Q: The target is a glutaredoxin family protein from a Chloroflexota bacterium: MRVLLYSKADCHLCDAFHFELLDLQSELGFAYEKRHLQENDALFAQFDGYFPVVDIETDEHIRLTSPTSQRQLRARIRQSAVLSAPAQTL

The starting nanobody, numbered sequentially, is: QVQLQESGGGLVQAGGSLRLSCAASERTSNLRTVGWFRQAPGREREFLAQIYGYDGSAYYAESVKDRTTISRDNAKNTVYLEMNNLNADDTGIYFCAALATSPSGPPGDDLYWGQGTQVTVSS

Co-folded model of the target and the binder:
């Protein structure tokens, strides 16, 4: 399982999501990357108005965009981690 | 390495208020954001509020936004949480957390937690 956060400058909810994902990573052990997008990045124009954007990569690719609450983020991450856990009842 | 110490927990009557303190062992200039979380037994840790070190702006969880205030005193390296109109659902362990501004290290090295302080709301 891999989680990717797309953030931008002056985005307090992006920083809150980073906080939540670091806490969840310390518990669940998934691969995590935060990408800070500059205004000249092609993805910035695509995600403008939708920050923060979170990709959850398992067998299924899930993309969370605004509006997504921190509670919804935690629930989706936990659910995805259970489904992707090795040697677990799948 | 940042150490965080919560204080101000204890027993509070329903309808009352809490005021918690989080003292940091290092300069708040090394802390990008400081937040408060809480956890009831057997439940997930819940985000409450955060305050940014640079401009002092605050962000609140929607569930508590109308009765919660986060603030700081940079001279004391301390962040405060005030919450009014408490009820039994506010019972739990309240944690302070901080994200450092360090530009290096692997993911997860920038996050620090306090030990937690118990808040119990009686009716």
């Amino acid at each position: 399982m891999r989680v990717l956060l797309y953030s931008k400058a002056d985005c307090h909810l992006c920083d809150a999501f980073h906080f939540e994902l670091l806490d969840l990573q310390s518990e669940l052990g998934f691969a995590y990357e935060k990408r800070h997008l500059q205004e000249n990045d092609a993805l910035f124009a695509q995600f403008d108005g939708y920050f923060p954007v979170v990709d959850i990569e398992t067998d299924e690719h899930i993309r969370l965009t605004s509006p997504t609450s921190q509670r919804q983020l935690r629930a989706r991450i936990r659910q995805s981690a259970v489904l992707s856990a090795p040697a677990q009842t799948l | 390495q940042v150490q965080l110490q919560e204080s101000g927990g204890g027993l509070v009557q329903a309808g009352g208020s809490l005021r918690l303190s989080c003292a940091a062992s290092e300069r708040t200039s090394n802390l990008r954001t400081v937040g408060w979380f809480r956890q009831a037994p057997g439940r997930e840790r819940e985000f409450l509020a955060q305050i940014y070190g640079y401009d002092g702006s605050a962000y609140y969880a929607e569930s508590v936004k109308d009765r919660t205030t986060i603030s700081r005193d940079n001279a004391k390296n301390t962040v405060y949480l005030e919450m009014n109109n408490l009820n039994a659902d506010d019972t739990g362990i309240y944690f302070c957390a901080a994200l450092a501004t360090s530009p290096s290290g692997p993911p997860g090295d920038d996050l620090y937690w306090g030990q937690g302080t118990q808040v119990t709301v009686s009716s």

A: Every structure and outcome here is a prediction from a modeled interface, not a measurement.

Q: What does R32S+P107T do to the nanobody?

A: It ranks better and becomes the parent sequence. In CDR1, R32 forms a salt bridge with target D15 but sits near the like charge of target K34; serine gives up both. In CDR3, T107 rests against target L22 and Y32, which proline only grazes, and neighboring P106 gains a backbone hydrogen bond to target K34. A better-seated loop or relieved repulsion could explain the gain.

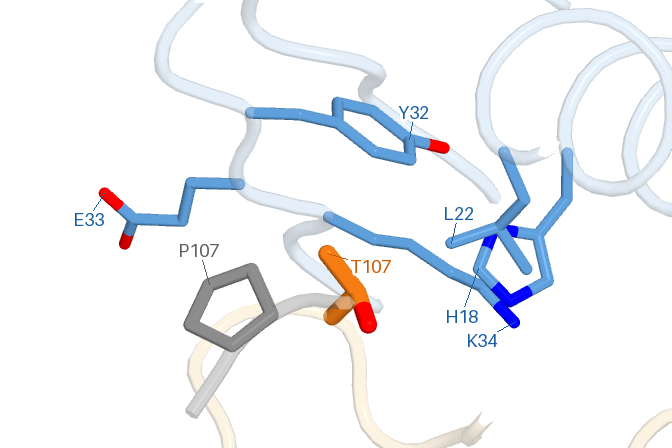
P107T near target L22, Y32 and K34, with the old binder laid onto the new pose: old side chain gray, new orange, target residues blue. These views use one predicted model apiece and draw its polar contacts as dashes; some don't hold up in repeat predictions, and the text doesn't count them.

Q: How about L99P+P106A+T107D?

A: This variant ranks far worse, with no reliable pose. In the parent sequence, these CDR3 residues cover target F19, L22 and Y32 and hydrogen-bond to the K34 backbone. Moving a proline may reshape the loop, and aspartate is a poor partner for leucine.

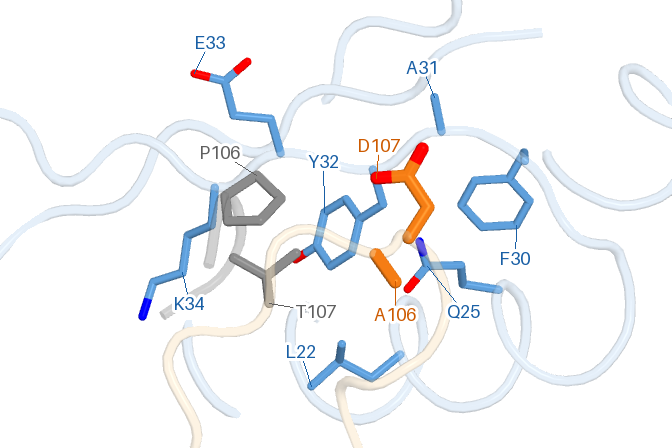
T107D and P106A, laid onto the earlier pose, near target L22, Y32 and K34.

Q: And Q50L+Y52L+G53W, in CDR2?

A: Predicted affinity is far higher, and all three mutations carry forward. L50 keeps glutamine's contacts with target A16 and F19 and adds D15. L52 still touches target D15 but loses tyrosine's hydrogen bond, while position 53 makes no lasting contact before or after. Leucine plausibly suits the nonpolar A16 and F19 patch, though the credit cannot be divided.

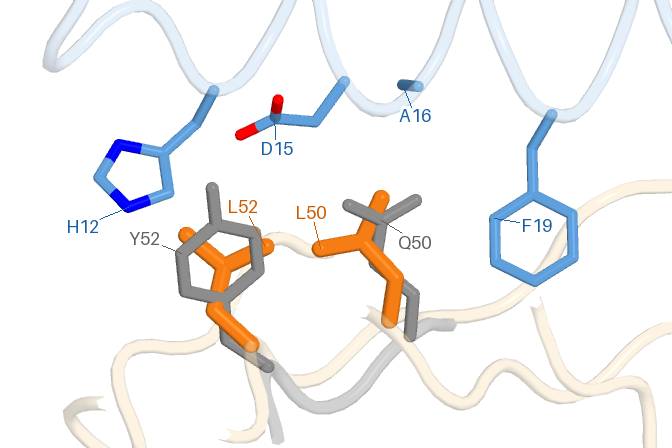
Q50L and Y52L beside target H12, D15, A16 and F19.

Q: What comes of T33M alone?

A: It ranks better, so M33 joins the parent sequence. Threonine at this CDR1 position touches only target F19, whereas methionine also reaches D15. Its longer, flexible side chain probably fills the space beside the ring more fully.

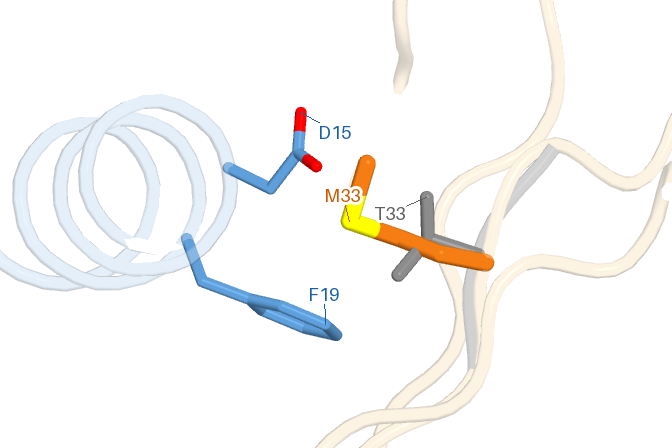
T33M with target D15 and F19.

Q: What about G35V+A58R+A97I?

A: The ranking is far worse, and the complex cannot be modeled with confidence. Binder A97 lies against target F19, G35 skims the same ring, and A58 skims target H12. Branched side chains may crowd out F19, although the arginine could also contribute.

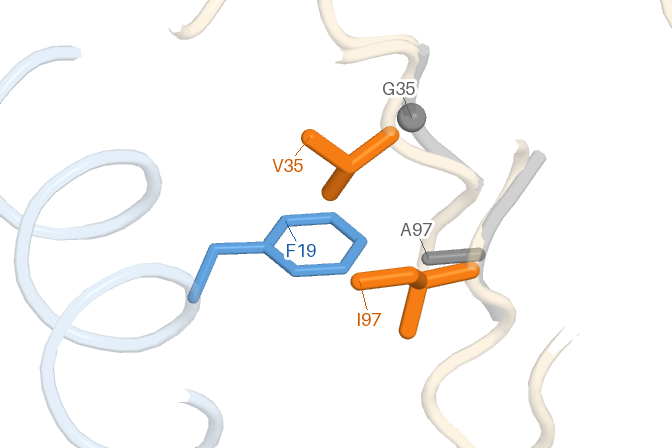
A97I and G35V, laid onto the earlier pose, around target F19.

Q: How does M33F compare?

A: Far worse: this one mutation leaves the pose uncertain. Methionine fits against target D15 and F19, and a rigid ring probably cannot follow the same path. With threonine also ranking lower, the site seems to favor reach combined with flexibility.

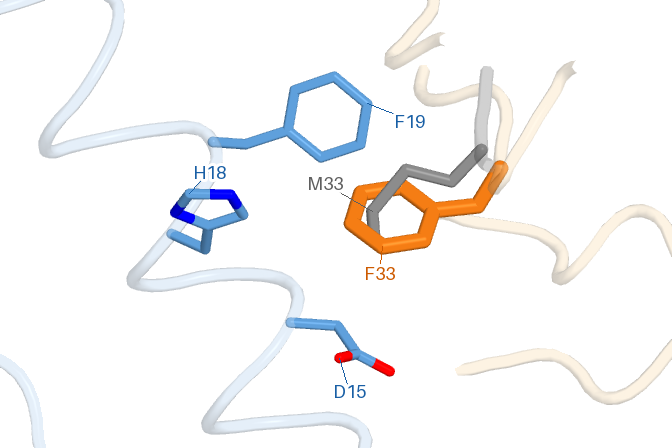
M33F near target D15, H18 and F19.

Q: What happens with G35T+S57R+Y59R?

A: Predicted affinity falls sharply, and no dependable pose emerges. Binder Y59 in CDR2 spans target H12, L13 and A16, while S57 only brushes H12. Two arginines may suit this largely uncharged patch poorly, and threonine adds bulk where G35 approaches target F19.

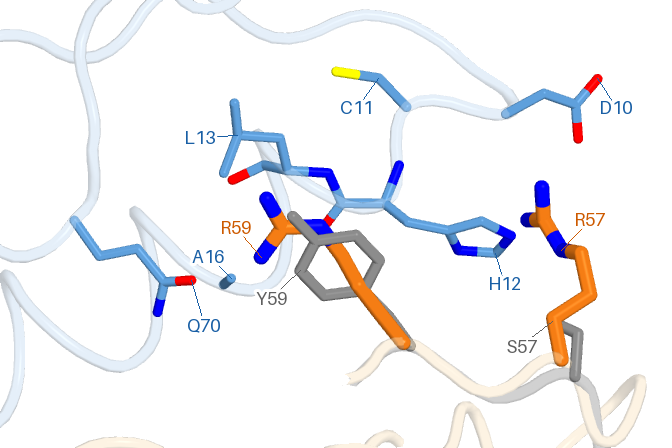
Y59R and S57R, laid onto the earlier pose, near target H12, L13 and A16.

Q: And L50P+Y59R+L111G?

A: It ranks far worse, with the binder's placement unresolved. Besides replacing Y59, it removes two leucines that flank target F19: L50, which also meets target D15 and A16, and L111 in CDR3, which also meets target L22 and D23. Much nonpolar surface is lost, and proline may distort its strand.

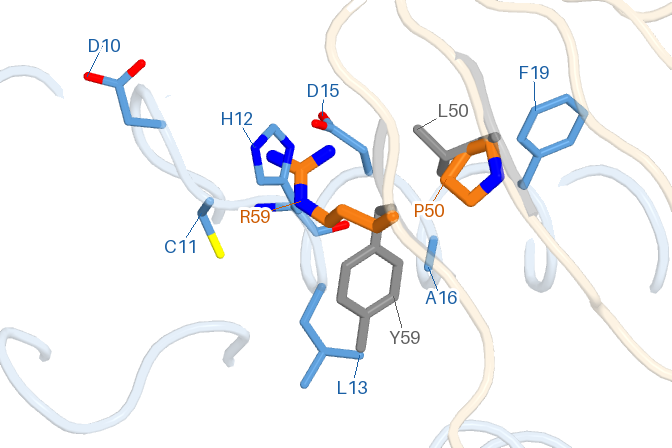
Y59R and L50P, laid onto the earlier pose, near target H12, L13, A16 and F19.

Q: Where does L52Y+L111T land?

A: It ranks worse. Tyrosine hydrogen-bonds to target H12 and D15, which L52 now hardly reaches, and binder R45 gains a backbone hydrogen bond with target R74. But T111 loses target F19 and D23 and only grazes L22, while binder D109 stops resting on target H18. The lost packing seems to outweigh the new bonds.

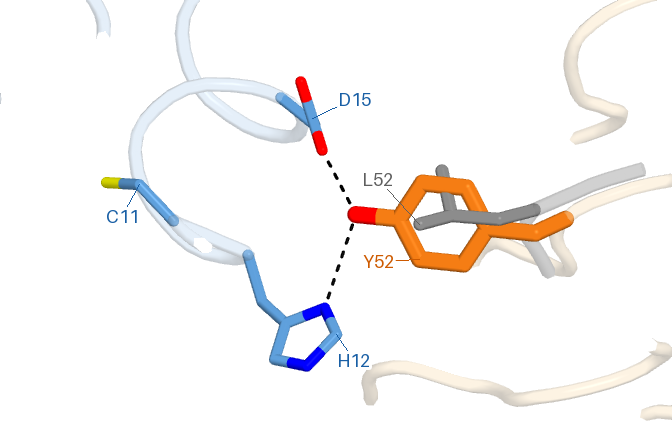
L52Y beside target C11, H12 and D15.

Q: What does T107Y do?

A: Predicted affinity is far lower. Tyrosine keeps threonine's contact with target Y32 but loses L22. Binder P106 also loses its contact with target E33 and its backbone bond to K34, suggesting that the ring pushes the loop off this target strand.

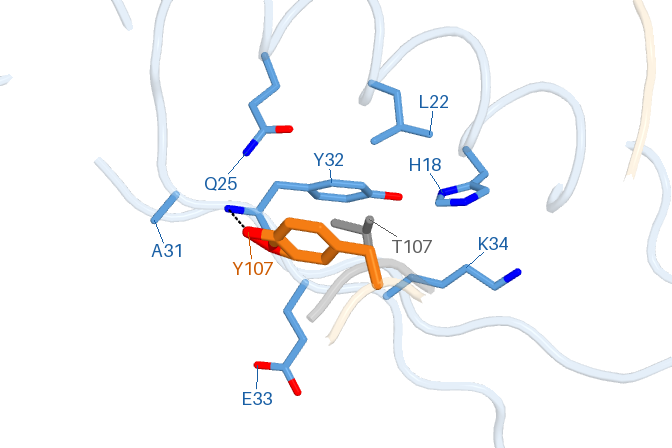
T107Y among target L22, Y32, E33 and K34.

Q: How does A97V+P106Q+D109Y fare?

A: Far worse, and its pose is unreliable. Three CDR3 contacts are at stake: A97 on target F19, P106 along target E33 and K34, and D109, which hydrogen-bonds to target H18. Extra bulk, a looser loop or the missing aspartate could each be responsible.

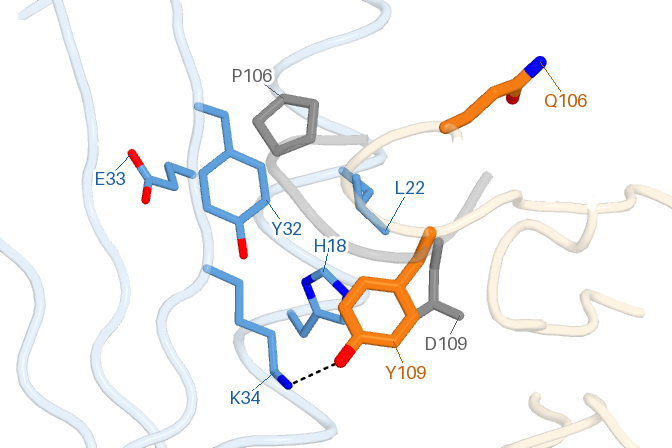
D109Y and P106Q near target H18, E33 and K34.

Q: What about L50Q+P106R?

A: The variant ranks worse. Q50 keeps leucine's contacts and adds hydrogen bonds to the target backbone at H12 and A16. R106, however, loses proline's hold on target E33 and K34, and binder D109 no longer leans on target H18. Again, added hydrogen bonds do not appear to compensate for lost CDR3 contacts.

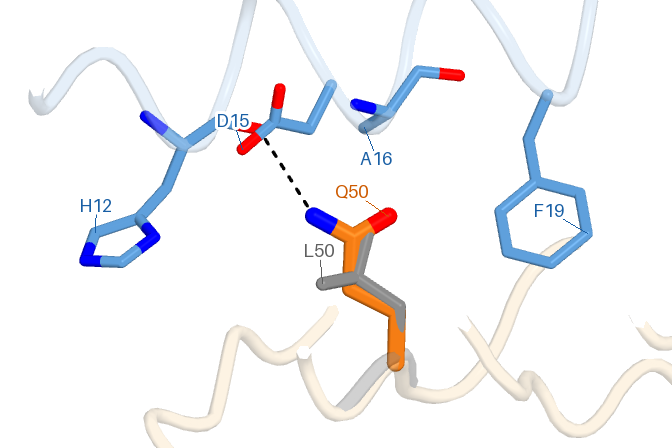
L50Q with target H12, D15, A16 and F19.

Q: And T107E+L111Y?

A: Predicted affinity drops steeply, without a trustworthy pose. Both original residues sit against target L22. Glutamate would bring a charge to that nonpolar surface, and tyrosine may be too large for leucine's place among target F19, L22 and D23.

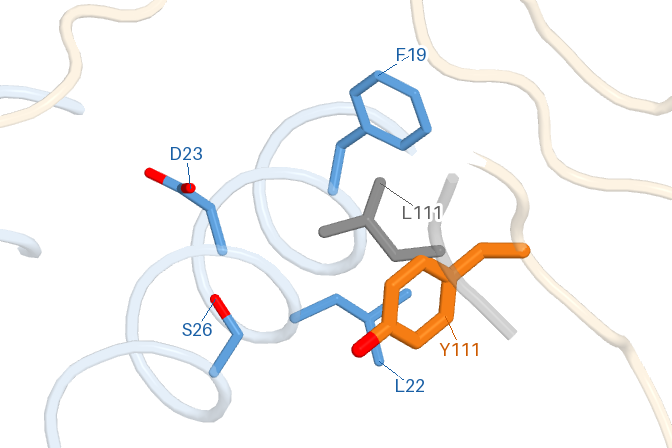
L111Y near target F19, L22, D23 and S26.

Q: What is the effect of L99Y?

A: It ranks far worse, and the binder has no convincing placement. L99 nestles against target F19 and L22. A longer, flat side chain ending in a hydroxyl probably does not fit there.

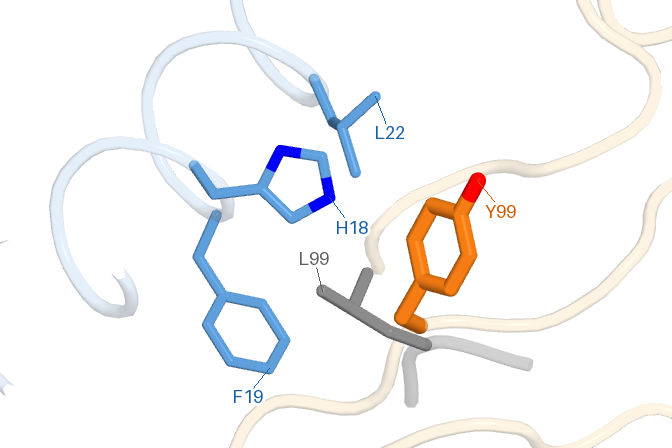
L99Y beside target H18, F19 and L22.

Q: How about L52R+T101D+D110V?

A: This ranks far worse, with the pose in doubt. Binder L52 only skims target H12 and D15, and T101 and D110 make no stable target contact, so the contacts do not explain the result.

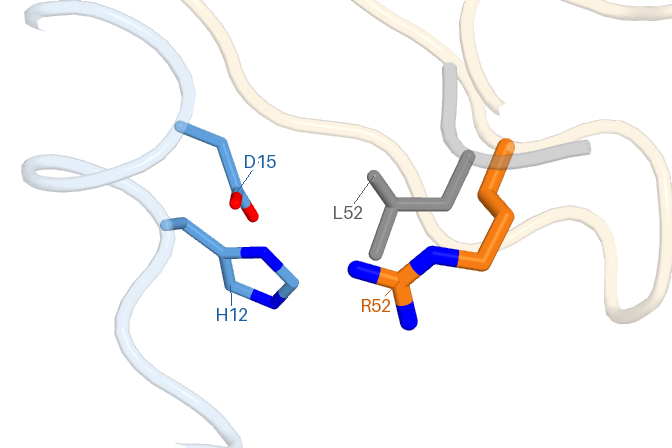
L52R, laid onto the earlier pose, near target H12 and D15.

Q: What does Y59S+A97V+D109Q give?

A: Much lower predicted affinity. S59 retains target H12 but loses L13 and A16, and Q109 loses the hydrogen bond to target H18. V97 still touches target F19. Binder P106 leaves target E33 and K34, and T107 leaves target L22, so both CDR2 and CDR3 seem to loosen.

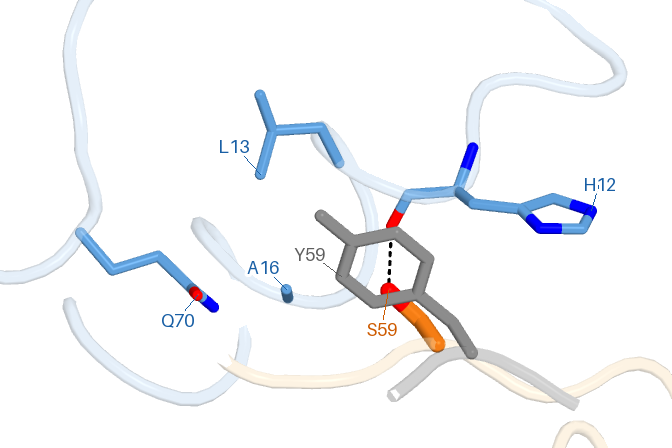
Y59S near target H12, L13 and A16.

Q: And L52G+Y59R+L99I?

A: The ranking is far worse. G52 loses leucine's light contact, and R59 keeps target H12 and L13 but misses A16. I99 adds target H18 to F19 and L22, yet binder P106 loses target E33 and K34, and T107 loses target L22. Isoleucine's different branching may shift the loop, though it is not isolated here.

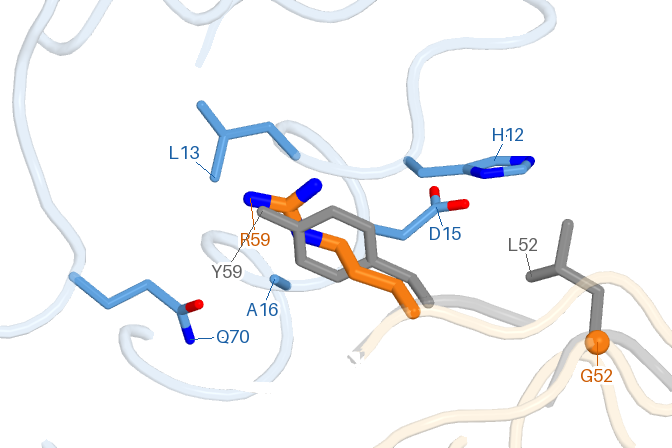
Y59R and L52G near target H12, L13, D15 and A16.

Q: How does Y59F+L111V compare?

A: It ranks worse. F59 preserves all of tyrosine's contacts, whereas V111 keeps target L22 but loses F19 and D23. The shorter side chain at 111 is the likelier cause, echoing the threonine variant.

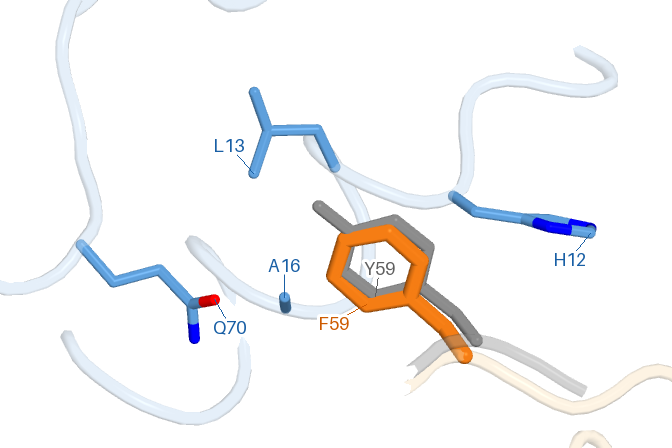
Y59F with target H12, L13 and A16.

Q: What about M33T+L52I+Y59K?

A: Predicted affinity is far lower. T33 loses target D15, reversing an earlier gain, and K59 misses target A16. I52 settles on target D15 and binder S57 hydrogen-bonds to target H12, but binder P106 loses target E33. Reduced packing at 33 and 59 probably dominates.

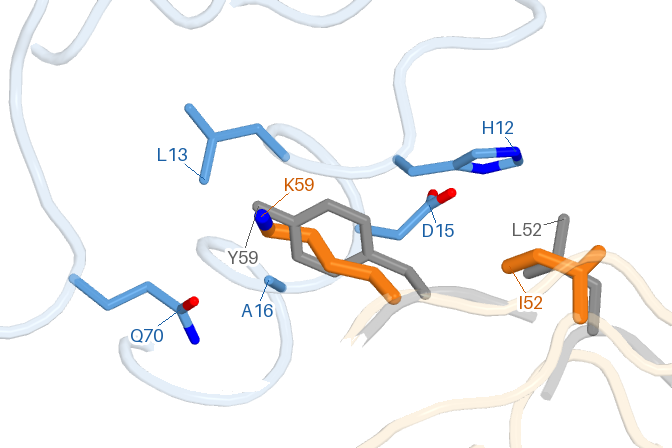
Y59K and L52I near target H12, L13, D15 and A16.

Q: Which design is best overall?

A: The one carrying R32S+T33M+Q50L+Y52L+G53W+P107T, which ranks far better than the start and has a confidently predicted interface: QVQLQESGGGLVQAGGSLRLSCAASERTSNLSMVGWFRQAPGREREFLALILWYDGSAYYAESVKDRTTISRDNAKNTVYLEMNNLNADDTGIYFCAALATSPSGPTGDDLYWGQGTQVTVSS

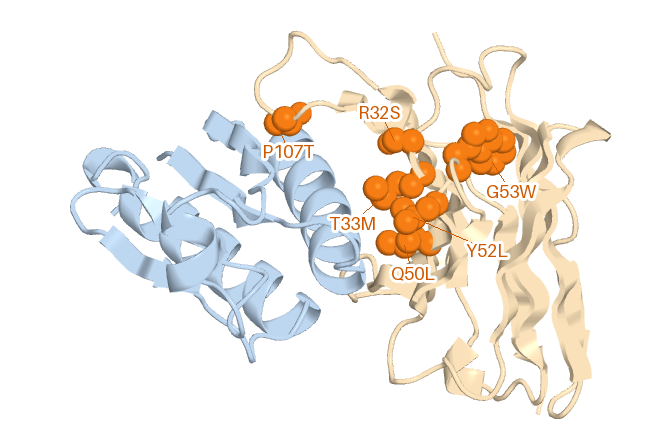
The whole final complex, target pale blue and binder pale orange, with side chains that differ from the start as orange spheres.

Q: What does this target want from a binder?

A: The predictions favor a close-fitting nonpolar surround for the target's helical F19, built from binder M33, F37, L50, A97, L99 and L111. Shape matters: flexible methionine at 33, leucine at 50, 99 and 111, and probably small residues at 35 and 97. An aromatic ring at 59 covers target H12, L13 and A16, though that position only ever changes alongside others.

They also favor CDR3 lying along the target strand, with P106 bonded to the K34 backbone, a compact T107 against target L22 and Y32, and D109 bonded to target H18. In the framework, E44 pairs with target R74 and R78, R45 and W113 meet target D23, and F47 meets target A16 and Q70; no variant changes these residues.

The clearest things to avoid are aromatic rings at 33, 99 and 107, each heavily penalized alone. Combined mutations also argue against shortening 111, putting positive charge at 59, replacing P106, or giving up packing in exchange for hydrogen bonds.